Substitutions in a minibinder against a GNAT family acetyltransferase

The target was an acetyltransferase (GNAT) family protein from Actinoplanes.

Target sequence: MIEARPALDPELAALVAAQQHELRSAAFTPDDDATYLVAIVDGRAVACAAWRPTLDPGIAELQRVYVRPAFRGRGIARQLIVWIEEETLAAGRSIIRLEAGPCSPAARALFQSSGYDQVDGAFVKRVVALVQ

Starting binder sequence: SIEALVRRAIAEIKGAPSRERYRTKRSYFEVFSQIFASGEISEDTLEAILRKLQAAFEEGERESAARNS

Backbone model:
Amino acid sequence: MIEARPALDPELAALVAAQQHELRSAAFTPDDDATYLVAIVDGRAVACAAWRPTLDPGIAELQRVYVRPAFRGRGIARQLIVWIEEETLAAGRSIIRLEAGPCSPAARALFQSSGYDQVDGAFVKRVVALVQ
Amino acid sequence: SIEALVRRAIAEIKGAPSRERYRTKRSYFEVFSQIFASGEISEDTLEAILRKLQAAFEEGERESAARNS
């Protein structure tokens, strides 16, 4: 199950802290303009992702994709990505972009197999509505 | 101690003016996330602390709303 959470949700904050610890990245800074999502398995938030509008009205930025190690390999990150693609398209933003900074080969494979192209240090996808 | 810091955070969040309470909670979320990153507490302990801070925030909001009704 996927659901939205506020930026300072305790479960979300713990997931982001775990992500930052694993990647040795900067401390969490909540973005009040972002939409944060969690994936729930057996009543526990085990994955998160976020998106935010950019200054270009046609572009959304994808962020904070993380799945707890024990829950990887089950397609949870892909489900979050698809959910966000539907939300951003509904919000009038048909282009999704994320920074392609340090990422694992598995993360790169996930985005490439999800239809993202790597361009100038970013992954980019033009999302289109599916026709029946 | 970490327990004393948690009690202080709870009191400051509950007692904060409504306009400041979100920022106060955010600051303490950052503090405890750094304590987790230093290895002093586990992730489960971090989540438990943050849930207590969220409960304090919600109680403070209820008290502020009661005074303004």
């Amino acid at each position: 199950m996927i659901e939205a959470r506020p930026a300072l949700d305790p479960e979300l904050a713990a997931l982001v802290a775990a992500q930052q610890h694993e990647l040795r990245s900067a401390a969490f800074t909540p973005d009040d303009d972002a939409t944060y999502l969690v994936a729930i398995v057996d009543g526990r938030a085990v994955a998160c992702a976020a998106w935010r509008p950019t200054l270009d009205p046609g572009i959304a930025e994808l962020q904070r994709v993380y799945v707890r190690p024990a829950f990887r390999g089950r397609g949870i990150a892909r489900q979050l990505i698809v959910w966000i693609e539907e939300e951003t398209l509904a919000a009038g933003r048909s282009i999704i972009r994320l920074e392609a900074g340090p990422c694992s080969p598995a993360a790169r494979a996930l985005f490439q197999s999800s239809g993202y192209d790597q361009v100038d240090g970013a992954f980019v996808k033009r999302v289109v509505a599916l026709v029946q | 101690s970490i327990e004393a810091l948690v009690r202080r955070a709870i009191a400051e969040i509950k007692g904060a003016p409504s306009r400041e309470r979100y920022r106060t909670k955010r600051s303490y979320f950052e503090v405890f996330s750094q304590i987790f990153a230093s290895g002093e507490i586990s992730e489960d302990t971090l989540e438990a602390i943050l849930r207590k801070l969220q409960a304090a925030f919600e109680e403070g909001e209820r008290e502020s709303a009661a005074r303004n009704s």

All complexes described here were modeled, so both the structures and the binding outcomes are predictions rather than measurements.

The mutant Y22K/F29Y ranked lower than the starting binder, which remained the working design, the best so far. On the binder's second helix, Y22 had rested against target L8 and hydrogen-bonded to target D32, while F29 had covered target L8, P10 and A13. The mutant could not be placed reliably, so neither its contacts nor the cause of the decline could be established.

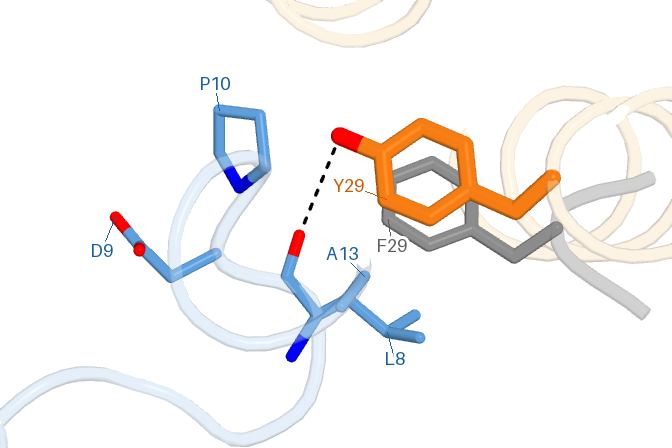
F29Y beside target L8, D9, P10 and A13, with the old side chain gray, the new one orange and target residues blue. Throughout, dashed lines are the polar contacts of just the one model drawn; the text counts only contacts that most of the models share.

Y22E/E47D was predicted to diminish binding sharply. E47, on the binder's third helix, had lain against target A14, close to the like charge of target E11. Aspartate kept that charge on a shorter side chain, and glutamate at binder position 22 risked repelling target D32. Without a dependable model, these explanations remained conjecture.

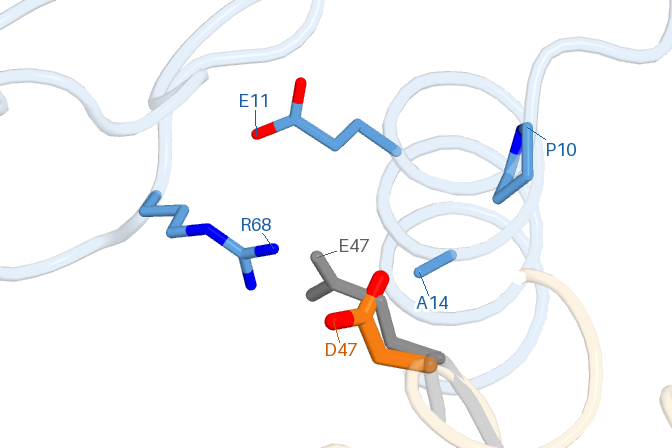
E47D overlaid on the earlier pose, near target P10, E11, A14 and R68.

L50V/R51Q ranked far lower. Both original residues, on the third helix, had touched target P10, and binder R51 had formed a salt bridge with target E11. No convincing complex emerged, but valine's shorter reach and glutamine's lack of charge could each have weakened this patch.

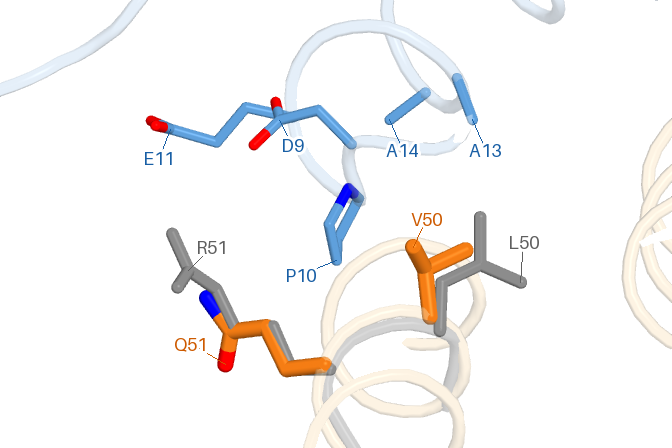
L50V/R51Q overlaid on the earlier pose, near target P10, E11, A13 and A14.

A large drop in predicted binding followed F36L/L50E. Binder F36 had spread its ring over target A17, A18 and H21, a surface that leucine might cover less fully. L50E put a carboxylate where a hydrocarbon had met target P10, near the acidic E11. Either substitution might have been costly, and the mutant's placement was uncertain.

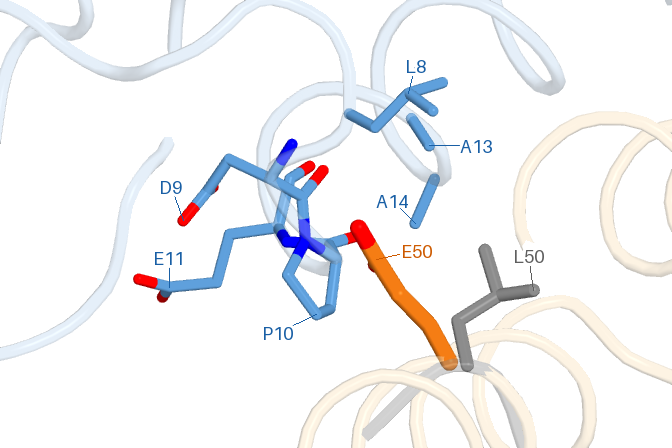
L50E overlaid on the earlier pose, near target D9, P10, E11, A13 and A14.

Y22R/K25L ranked far higher and became the working design. Binder R22 preserved the contact with target L8 and replaced tyrosine's hydrogen bond to target D32 with a salt bridge. Binder L25 met target L8 as lysine had, but with a wholly nonpolar side chain. Charge pairing and a better hydrophobic match both plausibly helped, although their shares could not be separated.

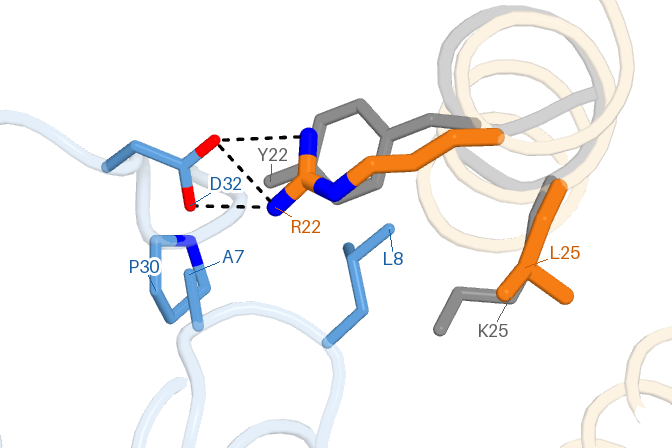
Y22R/K25L with target A7, L8, P30 and D32.

E43M/L50K was predicted to diminish binding greatly. Methionine could not maintain the salt bridge between binder E43, on the third helix, and target R68, while lysine brought a charge to the nonpolar contact with target P10. The model was too uncertain to show which mattered more.

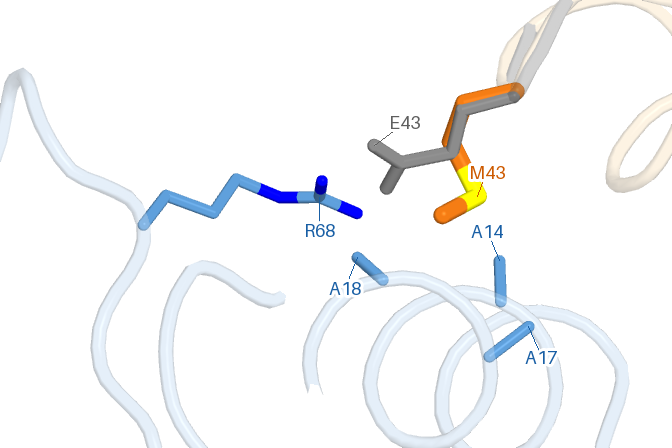
E43M overlaid on the earlier pose, near target A14, A17, A18 and R68.

The mutant R22Q/L50F also ranked far lower. Binder Q22 lacked the salt bridge to target D32 and only grazed target L8. Binder F50 reached beyond target P10 to A13 and A14, but binder F29 lost its contact with that proline, and binder R26 lost its hydrogen bond to the target P30 backbone. The larger ring may have displaced its neighbors, compounding the loss of charge pairing.

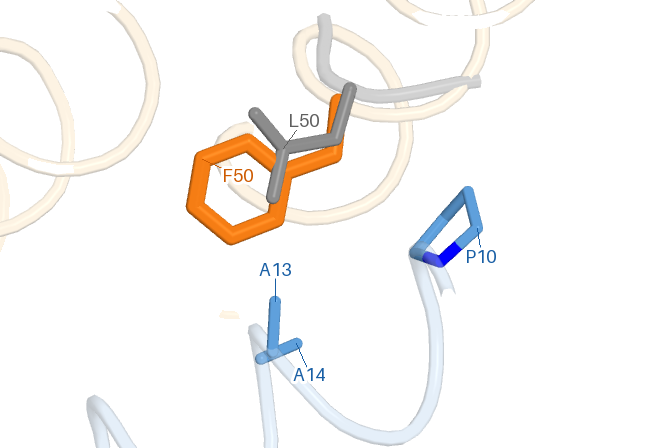
L50F with target P10, A13 and A14.

Predicted binding fell steeply with R26Y/L46Y. In the working design, R26 on the second helix touched target L8, T29 and D31 and hydrogen-bonded to the backbone of target T29 and P30. L46, on the third helix, only brushed target A14 and A17. The mutant had no trustworthy pose, leaving open whether either tyrosine could be accommodated alone.

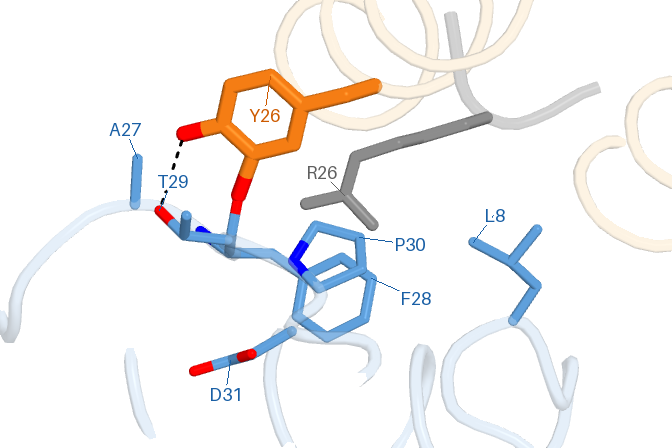
R26Y with target L8, F28, T29, P30 and D31.

R26K/L50W ranked far below the working design. Lysine retained the charge of binder R26 but lacked the guanidinium group, which is well suited to bonding with backbone carbonyls. Tryptophan may have been too bulky for leucine's place against target P10, though no reliable complex was available to confirm crowding.

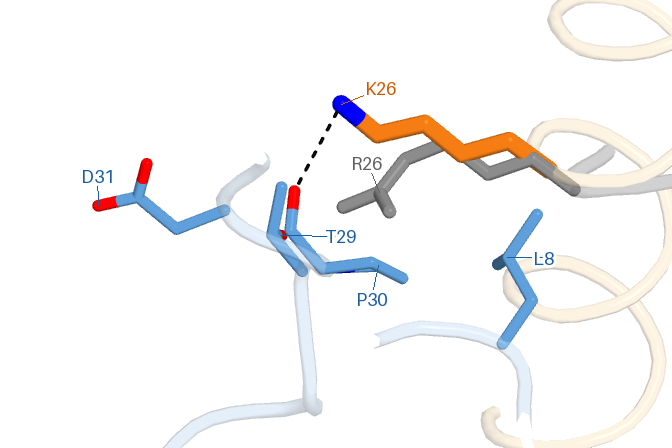
R26K with target L8, T29, P30 and D31.

S33A/Q54Y was predicted to boost binding and was carried forward. On the third helix, Q54 had touched only target P10, whereas Y54 also reached target L8. On the second, S33 had made no persistent contact, and A33 lightly touched target A17. Binder L50 gained contact with target A13 and binder R51 with target E11, while binder R26 lost its hydrogen bond to the target P30 backbone. Wider nonpolar coverage by tyrosine and alanine's preference for helices could both have contributed.

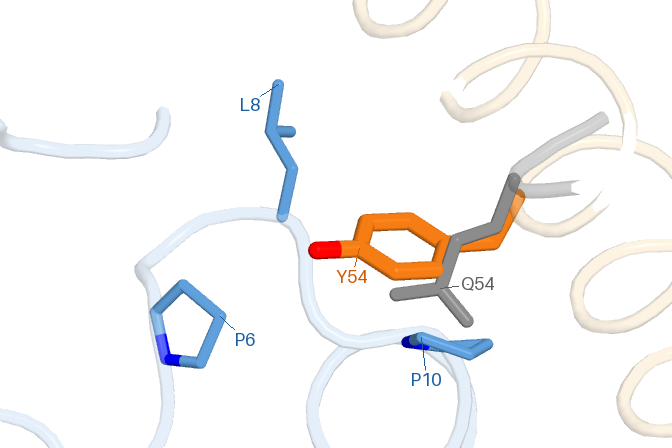
Q54Y with target P6, L8 and P10.

F29Y alone ranked higher and joined the working design. The binder's ring stayed against target L8 and A13, gave up target P10, and gained a hydrogen bond to the target L8 backbone, presumably through its new hydroxyl. Binder L50 also extended its contact to target A14. The added bond offered a likely explanation for the gain, and the earlier decline with Y22K/F29Y evidently did not mean that tyrosine was unsuitable at position 29.

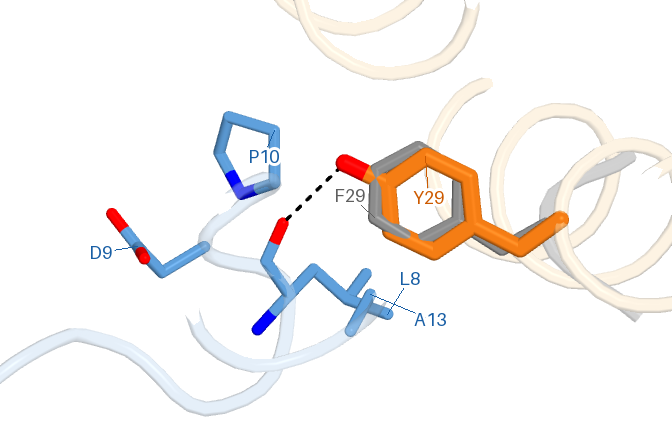
F29Y with target L8, D9, P10 and A13.

R22K/L50M ranked lower. Binder K22 reproduced arginine's contact with target L8 and its salt bridge to target D32. Binder M50 touched target P10 and A13 but missed A14, suggesting that the flexible methionine fitted this shallow surface less well than branched leucine.

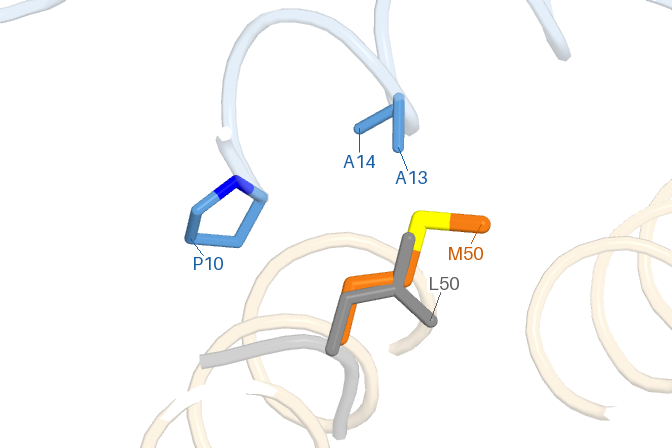
L50M with target P10, A13 and A14.

V31I/Y54Q was predicted to diminish binding substantially. Neither valine nor isoleucine at position 31, on the binder's second helix, engaged the target consistently. Restoring glutamine at binder position 54 kept the contact with target P10 but removed that with L8, and binder L50 lost target A14. This supported a role for the tyrosine ring, although an indirect effect of V31I could not be excluded.

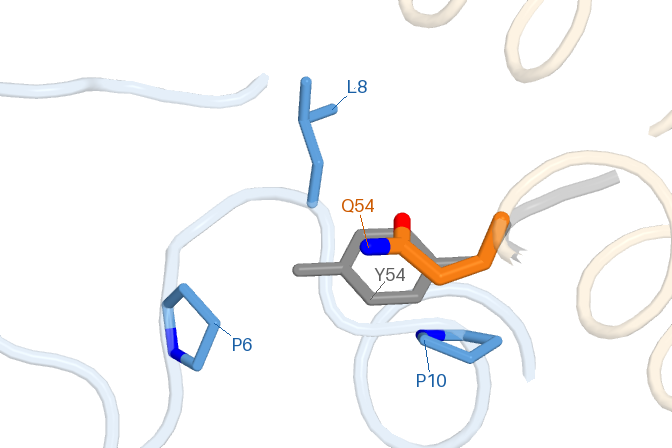
Y54Q with target P6, L8 and P10.

With R22M, the binder ranked lower. Methionine still lay against target L8 but could not form a salt bridge with target D32. Because the substitution was made alone, it suggested that the positive charge contributed something beyond the side chain's nonpolar contact.

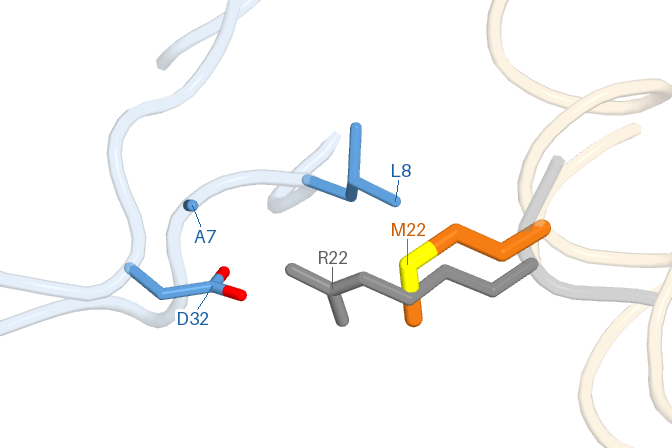
R22M with target A7, L8 and D32.

R26Y left the ranking essentially unchanged and was not kept. By this stage binder R26 touched only target P30. Tyrosine added contacts with target L8 and F28 and a hydrogen bond to the F28 backbone, yet these brought no clear predicted benefit. Its tolerance here cast suspicion on L46Y in the earlier pair, although the surrounding sequence had since changed.

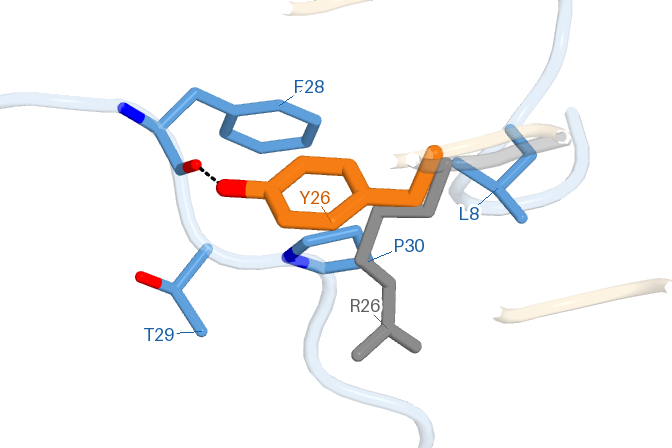
R26Y with target L8, F28, T29 and P30.

R22K made little difference to predicted binding, and arginine was retained. Lysine preserved both the contact with target L8 and the salt bridge to target D32, so either basic residue appeared adequate. This pointed to L50M as the likely cause of the decline with R22K/L50M.

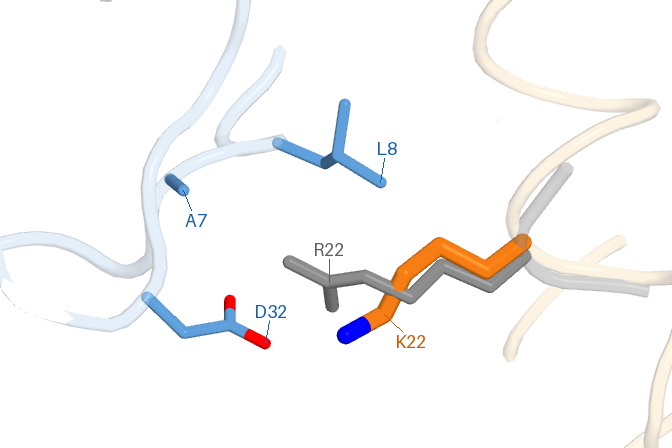
R22K with target A7, L8 and D32.

The mutant P17E ranked about level with the working design and was set aside. Position 17 lay in a binder loop, where neither proline nor glutamate made lasting contact with the target, consistent with the lack of effect.

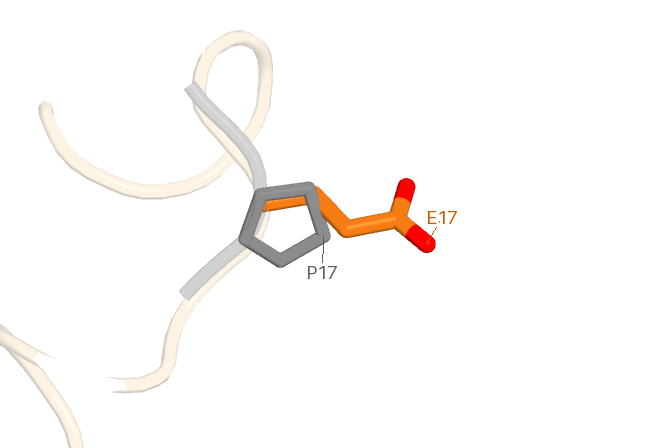
P17E, with no target residue close enough to be drawn.

Predicted binding was about the same with A37E/R51L, which was not adopted. On the second helix, A37 had only skimmed target H21, whereas E37 lay against it and formed a hydrogen bond. Binder L51 kept the contact with target P10 but lost arginine's contact and salt bridge with target E11. The gain and loss may have canceled, or both may have been minor.

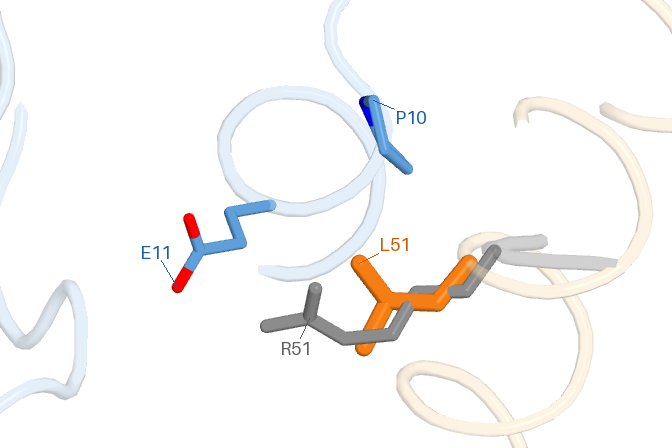
R51L with target P10 and E11.

R22I/Y29D ranked far lower. Isoleucine could not pair with target D32, and aspartate replaced the binder ring that had covered target L8 and A13 and bonded to the L8 backbone. No credible pose was obtained, but removing favorable chemistry from two neighbors of target L8 was a plausible cause.

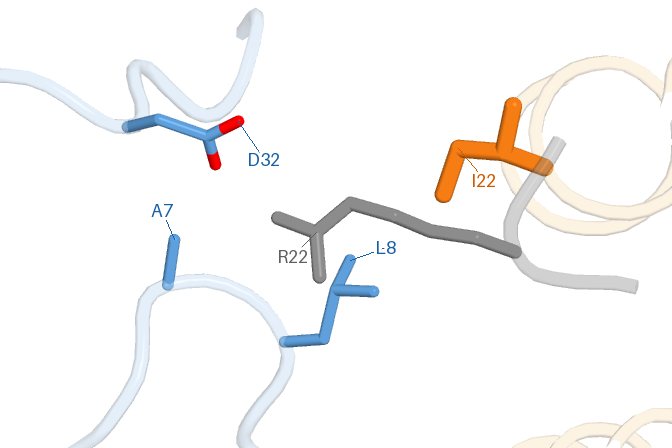
R22I with target A7, L8 and D32.

The best design overall carried Y22R/K25L/F29Y/S33A/Q54Y. It ranked far higher than the starting binder, and its interface was modeled with confidence.

Final binder sequence: SIEALVRRAIAEIKGAPSRERRRTLRSYYEVFAQIFASGEISEDTLEAILRKLYAAFEEGERESAARNS

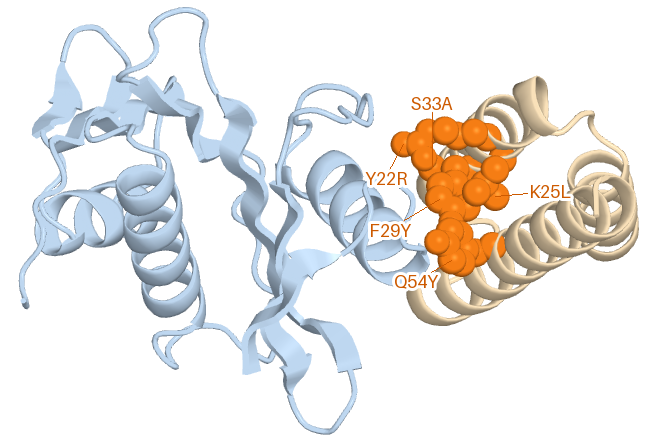
The final complex, with the target pale blue, the binder pale orange and side chains that differ from the start as orange spheres.

Taken together, the predictions favored nonpolar coverage of target L8, P10, A13 and A14, bordered by complementary charges. Binder L25, Y29 and Y54 gathered around target L8, with tyrosine preferred to phenylalanine at position 29, where it could bond to the backbone. Position 22 was best served by arginine or lysine, able to touch target L8 while pairing with target D32. Leucine was favored at position 50, over target P10, A13 and A14. Every mutant that replaced it ranked lower, although each also carried a second substitution.

Around this core, the best model placed binder F36 over target A17, A18 and H21. It paired binder E43 with target R68, binder D44 with target R44, and binder E47 with both arginines despite the nearby target E11. None of these binder residues was tested alone. The salt bridge from binder R51 to target E11 could be given up when A37E accompanied the change, and binder position 26 accepted arginine or tyrosine. The predictions argued against removing the positive charge at 22 and, less directly, against losing the rings at 29, 36 and 54, enlarging L46, or placing a shorter, bulkier or charged side chain at 50.